# Antibody Fv variants against ribosomal protein L15

The target was ribosomal protein L15 (RP-L18e, RPL18) from Nitrososphaerota: MTFNDYQIESIKRVARKTHAKVWTNIVKKLEHDHEINVGNLSRVTKTGDVIAVPGKVLGAGVIEHSITIGAVSFSETAKVKIKNAGGTVMLIEKLVETNPDGKGVKIFVG

The starting Fv, with heavy (HC) and light (LC) chains each numbered sequentially: VH: EVQLVQSGAEVKKPGASVKVSCKASGYTFTEYVMHWVRQAPGQGLEWIGGITPLTDVAKYRQKFQGRVTMTADTSTSTVYMELSSLRSEDTAVYYCAREKSLRYRRSKRPWLDVWGQGTLVTVSS VL: DVQVTQSPSSLSASVGDRVTITCRSSQSIIDSDGYNYLSWYLHKPGKAPQLLIYEASNRESGVPDRFSGSGSGTDFTLTISSLQPEDFATYYCMQSYTLPYTFGQGTKVEIK

All structures and outcomes here were predicted by computation, and none was measured in an assay.

## HC p.Ile51Val/p.Glu99Pro

This pair came out behind the starting parent in the prediction. HC Ile51 in CDR-H2 had only grazed target Tyr6, as HC Glu99 in CDR-H3 had target Asn4. The variant could not be placed reliably, and those faint contacts did not explain why. Proline may have distorted the base of CDR-H3.

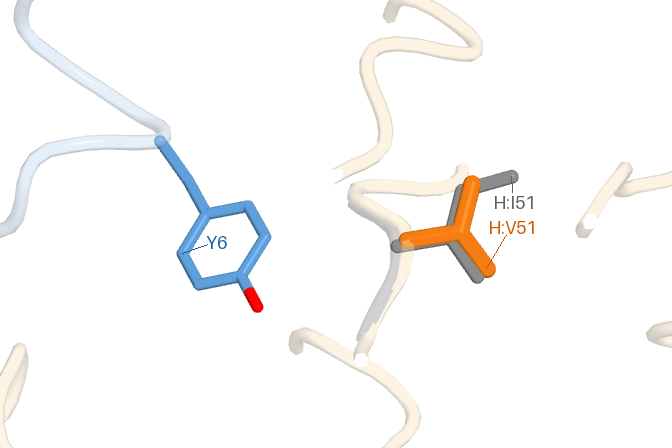
HC p.Ile51Val overlaid on the parent's pose near target Tyr6, with the old side chain gray, the new one orange and target residues blue. Only one of the repeated predictions is pictured each time, with dashes for its possible hydrogen bonds; the discussion ignores those that don't recur across predictions.

## HC p.Gly50Val/p.Lys59Val/p.Glu99His

The predicted effect of these mutations was negative. In the parent's CDR-H2, the HC Gly50 backbone hydrogen-bonded to target Tyr6, while HC Lys59 lay against target Asp5, Tyr6 and Glu9. No dependable pose emerged. The valines may have crowded the tyrosine and removed a useful positive charge beside two acids.

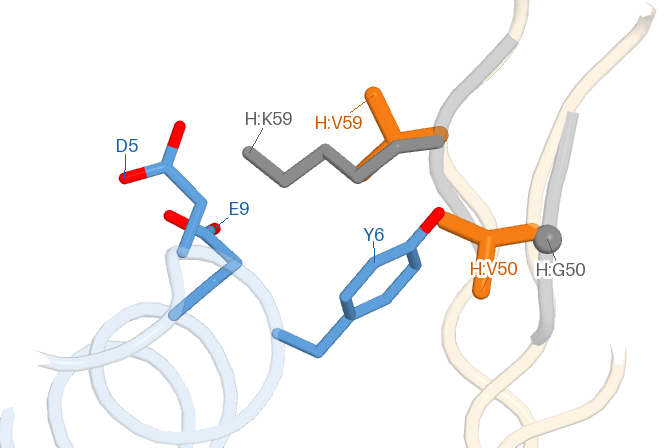
HC p.Gly50Val/p.Lys59Val overlaid on the parent's pose, with target Asp5, Tyr6 and Glu9.

## HC p.Val33Tyr/p.Arg105Asn

In the prediction, this variant fell behind the parent. HC Val33 in CDR-H1 had rested against target Tyr6, and HC Arg105 in CDR-H3 had formed a salt bridge with target Asp33. The new arrangement was uncertain, but neutral asparagine could not supply that bridge, and tyrosine was possibly too bulky.

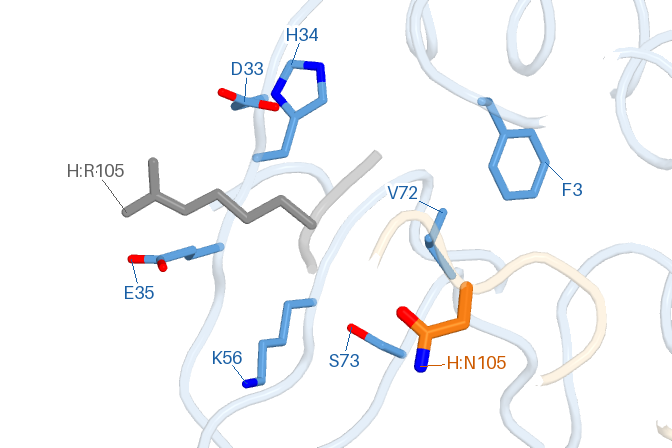
HC p.Arg105Asn superimposed on the parent's pose near target Asp33, His34 and Glu35.

## HC p.Ala58Thr/p.Tyr104Gly

These mutations came out far ahead in the prediction, and the variant became the parent. HC position 58 only brushed target Tyr6 with either side chain. HC Tyr104 had skimmed target Ser73, and the glycine lightly touched target Met1, Val72 and Ser73. Such marginal contacts did not account for the gain. Removing the ring may have let CDR-H3 settle differently, although neither mutation was tested alone.

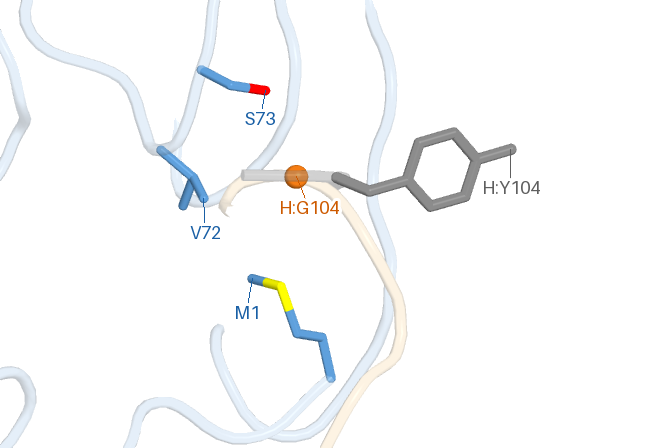
HC p.Tyr104Gly beside target Met1, Val72 and Ser73.

## HC p.Gly50Trp/p.Lys59Ile/p.Ser101Pro

This trio had a strongly negative predicted effect. HC Gly50 and Lys59 had both made backbone hydrogen bonds to target Tyr6, whereas HC Ser101 had scarcely reached target Asn4. The variant had no trustworthy placement. Tryptophan plausibly took space the tyrosine needed, though the lost lysine or a stiffer CDR-H3 could also have contributed.

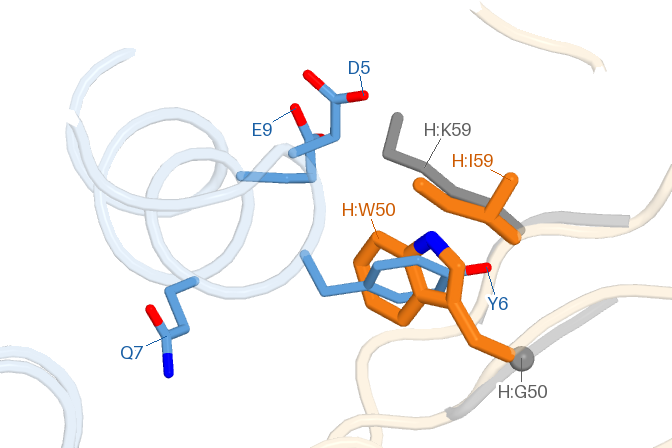
HC p.Gly50Trp/p.Lys59Ile overlaid on the parent's pose, with target Asp5, Tyr6, Gln7 and Glu9.

## HC p.Gly50Leu/p.Thr52Met/p.Lys59Asp

The prediction put this combination far behind the parent. All three original residues had contacted target Tyr6, and their replacements gave no reliable complex. Leucine and methionine added bulk around that ring, while aspartate may have been repelled by target Asp5 and Glu9.

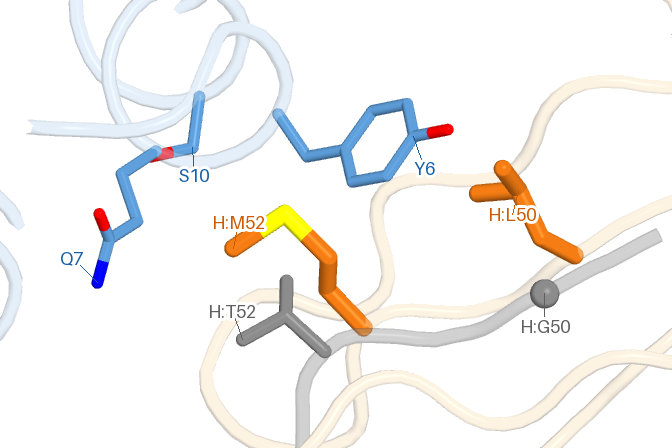
HC p.Gly50Leu/p.Thr52Met with target Tyr6, Gln7 and Ser10.

## HC p.Val33Gln/p.Val57Phe/p.Arg105Tyr

Here the predicted effect was negative, and the Fv adopted a different pose. HC position 33 exchanged target Tyr6 for Phe3. HC Val57 had lain along target Tyr6, Glu9, Ser10 and Arg13, but phenylalanine met Phe3, Tyr6 and Gln7. HC Arg105, only grazing target Met1 in this parent, became a tyrosine grazing target Asn4 and Ile8. The compact valines probably fitted the target helix better.

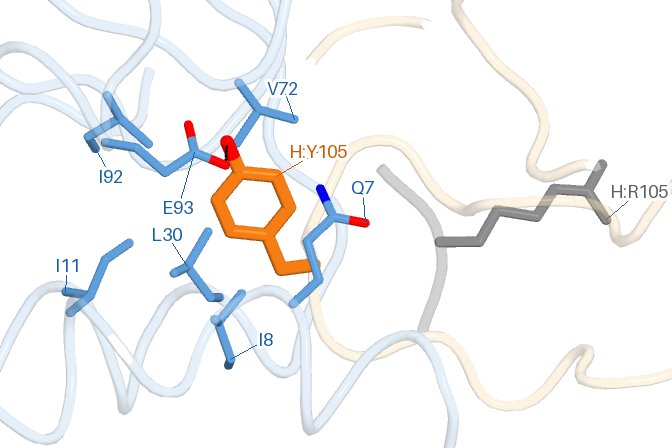
HC p.Arg105Tyr near target Gln7, Ile8 and Ile11, with the parent overlaid on the new pose.

## HC p.Val33Leu/p.Ile51Trp/p.Arg106Trp

This variant came out far behind in the prediction. HC Val33 had sat against target Tyr6, with HC Ile51 at its fringe, and HC Arg106 had leaned on target Asp33. New contacts could not be assigned with confidence. Crowding near the tyrosine and loss of charge beside the aspartate were both plausible causes.

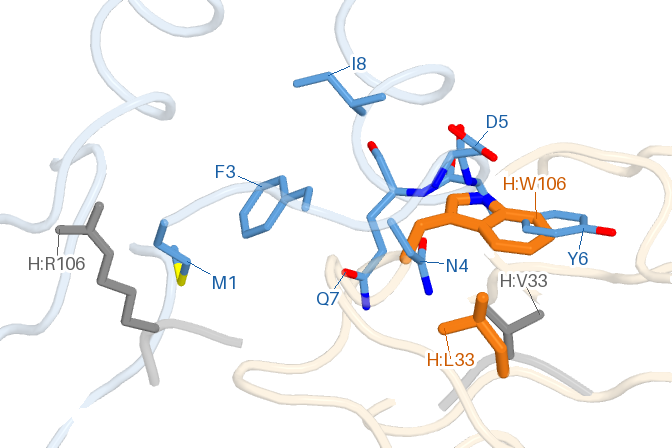
HC p.Val33Leu/p.Arg106Trp superimposed on the parent's pose near target Phe3, Asn4 and Tyr6.

## HC p.Ile51Glu/p.Thr52Phe/p.Ser107Val

The predicted effect was strongly positive, and all three mutations were carried forward into the new parent. HC Thr52 had contacted target Tyr6, and phenylalanine extended that contact to target Gln7 and Glu93. HC Ser107 had hardly touched target Met1 and Thr2, whereas valine nestled against target Phe3, Asn4 and Gln7, with a backbone-to-backbone hydrogen bond to Asn4. HC position 51 remained peripheral.

Nearby, the HC Gly104 backbone gained a hydrogen bond to target Ser73, and HC Arg106 gained one to target Thr2 plus a salt bridge with target Asp33. Better hydrophobic packing may have seated the whole of CDR-H3, but the credit belonged to the combination.

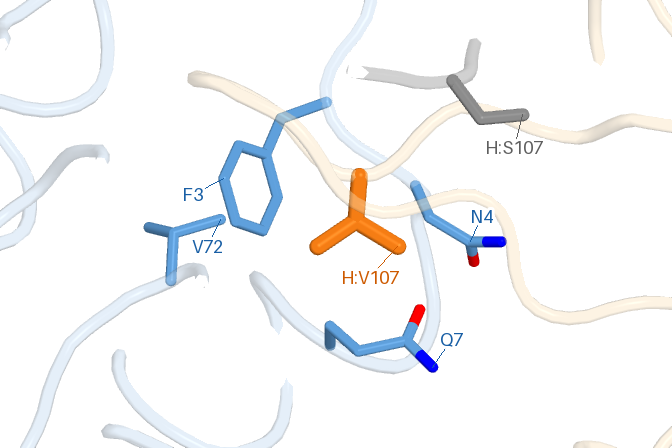
HC p.Ser107Val with target Phe3, Asn4, Gln7 and Val72, the parent overlaid on the new pose.

## HC p.Gly104Ser/p.Val107Ser/p.Lys108His

These CDR-H3 mutations came out behind the new parent in the prediction. HC Ser104 lacked glycine's bond to target Ser73, and HC Ser107 gave up valine's packing and backbone bond, merely skimming target Met1 and Thr2. HC His108 engaged more than lysine had, contacting target Asn4 and bonding to the Met1 backbone. That apparently fell short, since HC Arg106 and Arg109 also lost polar contacts.

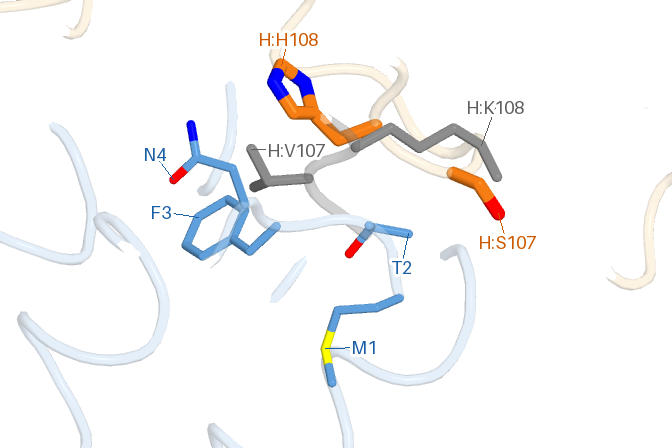
HC p.Val107Ser/p.Lys108His with target Met1 through Asn4, the parent overlaid on the new pose.

## HC p.Phe52Asp/p.Arg109Asn

For this pair, the predicted effect was large and negative. HC Arg109 in CDR-H3 had hydrogen-bonded to the target Phe3 backbone, touched Asn4 and formed a salt bridge with Asp5. No convincing pose remained. Asparagine lacked that reach and charge, and swapping the HC Phe52 ring for an acid probably sacrificed packing and repelled target Glu93.

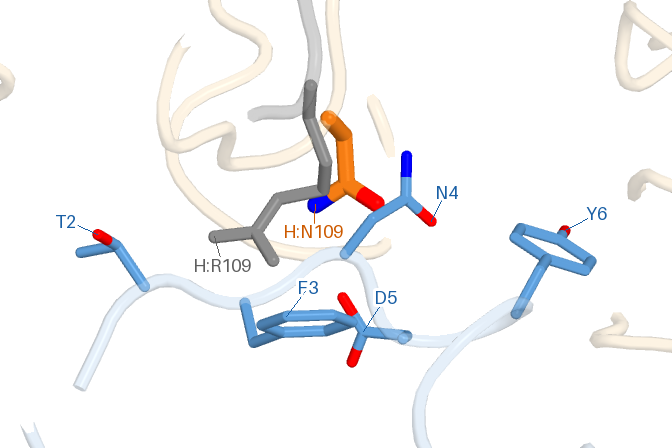
HC p.Arg109Asn overlaid on the parent's pose near target Phe3, Asn4 and Asp5.

## HC p.His35Tyr/p.Arg109Tyr

The double tyrosine variant trailed the parent in the prediction. HC position 35 kept its contact with target Tyr6, but HC Tyr109 only brushed target Asn4 and Asp5, without arginine's hydrogen bond or salt bridge. HC Gly104 also lost its bond to target Ser73, and HC Arg105 its packing against target Asp33 and Glu35, suggesting a wider loosening of CDR-H3.

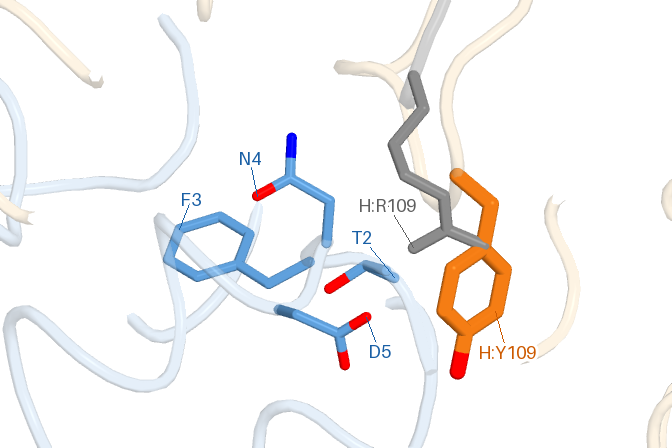
HC p.Arg109Tyr beside target Thr2, Phe3, Asn4 and Asp5.

## HC p.Gly50Arg/p.Arg109Tyr

This pairing landed far behind in the prediction. It altered residues that had bonded to target Tyr6, Phe3 and Asp5, and left the pose unresolved. HC Tyr109 had allowed a pose in the preceding variant, so arginine at HC position 50 likely added harm by crowding target Tyr6.

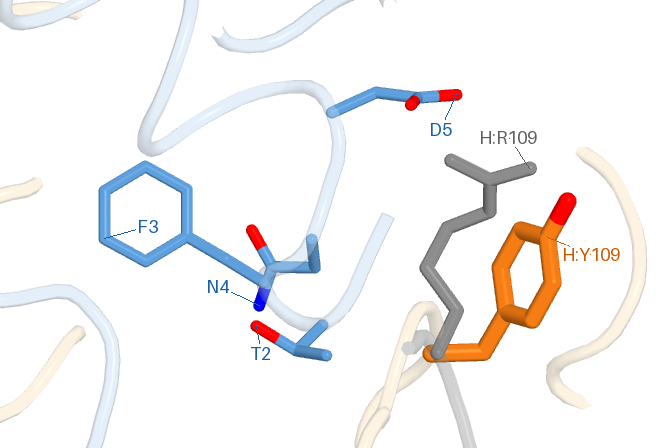
HC p.Arg109Tyr with the target segment from Thr2 to Asp5.

## HC p.Thr55Arg/p.Val57Asp/p.Arg106His

Together these mutations had a strongly negative predicted effect. HC Thr55 had hydrogen-bonded to target Ser10 and, through its backbone, to Arg13, while HC Val57 covered the same helix. The variant could not be positioned with confidence. Arginine may have been too long, aspartate unwelcome near target Glu9, and histidine unable to replace the HC Arg106 bridge to target Asp33.

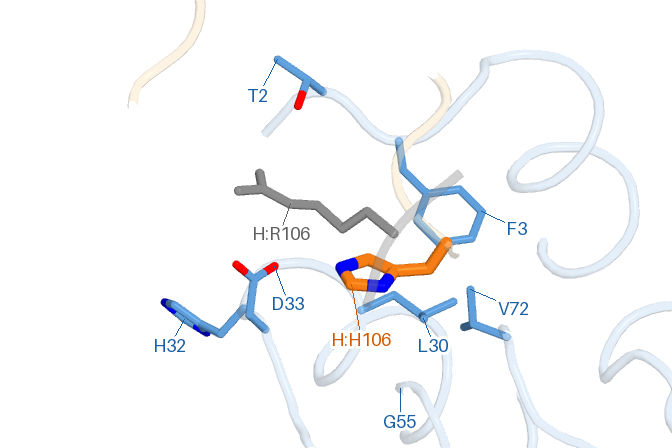
HC p.Arg106His superimposed on the parent's pose near target Thr2, Phe3 and Asp33.

## HC p.Leu54Tyr/p.Val57Gln/p.Val107Trp

The prediction placed this variant far behind, in a shifted pose. HC Tyr54 kept leucine's contact with target Lys94 and bonded to the Leu91 backbone. HC Gln57 traded helix packing for a hydrogen bond to target Gln7, and HC Trp107 left target Phe3, Asn4 and Gln7 for Ile8, Leu30 and Val72. Meanwhile, HC Val33 and His35 slid from target Tyr6 to Phe3, and HC Gly50 lost its bond. The new contacts seemingly could not compensate for displacing Tyr6.

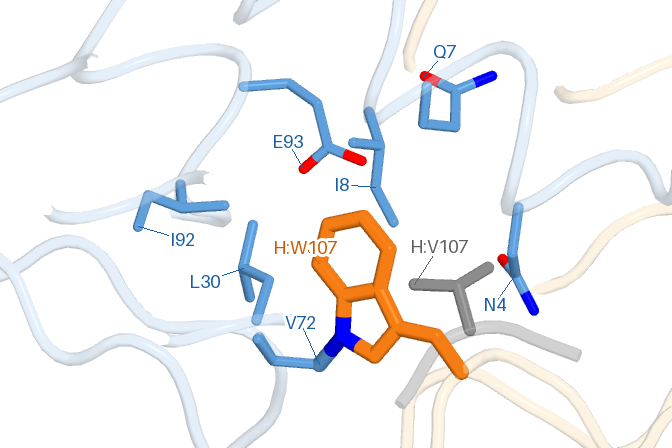
HC p.Val107Trp among target Ile8, Leu30 and Val72.

## HC p.Arg105His/p.Arg109Asp

Replacing both arginines had a large negative predicted effect. HC Arg105 had formed salt bridges with target Asp33 and Glu35, whereas histidine scarcely reached Met1 and Glu35. HC Asp109 held no consistent contact, perhaps because target Asp5 repelled it. HC Val107 and Lys108 picked up contacts with target Met1 and Thr2, respectively, but the HC Val107 backbone bond and both HC Arg106 polar contacts disappeared.

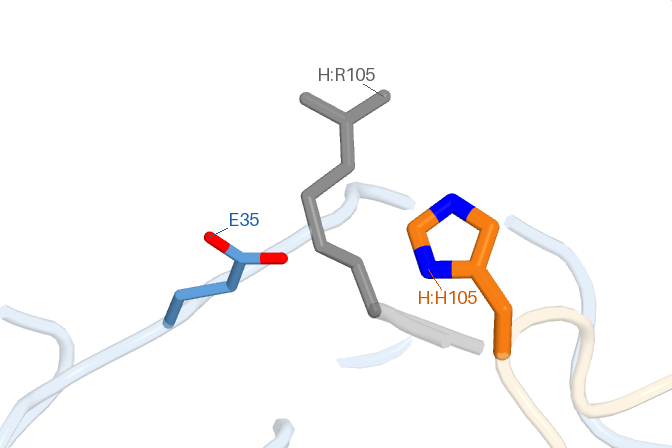
HC p.Arg105His near target Glu35, with the parent overlaid on the new pose.

## The final design and what the predictions favored

The best design carried HC p.Ile51Glu/p.Thr52Phe/p.Ala58Thr/p.Tyr104Gly/p.Ser107Val and came out far ahead of the start, with a confidently predicted interface.

Its sequence: VH: EVQLVQSGAEVKKPGASVKVSCKASGYTFTEYVMHWVRQAPGQGLEWIGGEFPLTDVTKYRQKFQGRVTMTADTSTSTVYMELSSLRSEDTAVYYCAREKSLRGRRVKRPWLDVWGQGTLVTVSS VL: DVQVTQSPSSLSASVGDRVTITCRSSQSIIDSDGYNYLSWYLHKPGKAPQLLIYEASNRESGVPDRFSGSGSGTDFTLTISSLQPEDFATYYCMQSYTLPYTFGQGTKVEIK

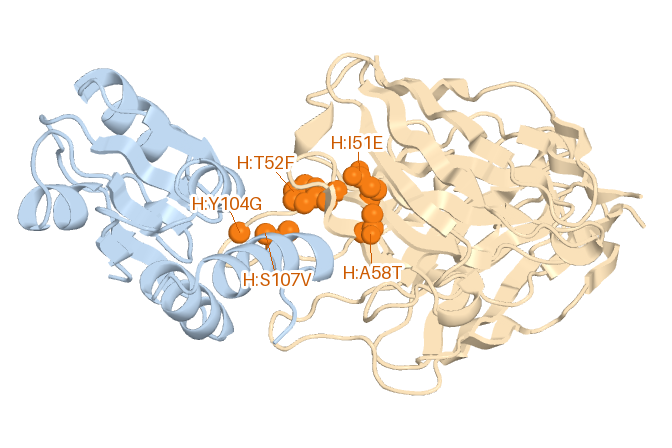
The final complex, with the target pale blue, the binder pale orange and side chains differing from the start as orange spheres.

The predictions favored a close fit around target Tyr6, formed by HC Val33, His35, Gly50, Phe52, Val57 and Lys59 with LC Leu99. That meant glycine at HC 50, compact hydrophobic residues at HC 33 and 57, and an aromatic ring at HC 52, with small, polar HC Thr55 bonding farther along the helix.

In CDR-H3, they favored glycine at HC 104, valine at HC 107, and arginines facing the target's acids: HC Arg103 at Glu93, HC Arg105 at Asp33 and Glu35, HC Arg106 at Asp33, and HC Arg109 at Asp5.

Because mutations always came in groups, these individual preferences remained inferences. The predictions disfavored variants that added a side chain at HC 50, enlarged HC Val33, Val57 or Val107, put aspartate at HC 52, 57, 59 or 109, or replaced HC Arg105, Arg106 or Arg109.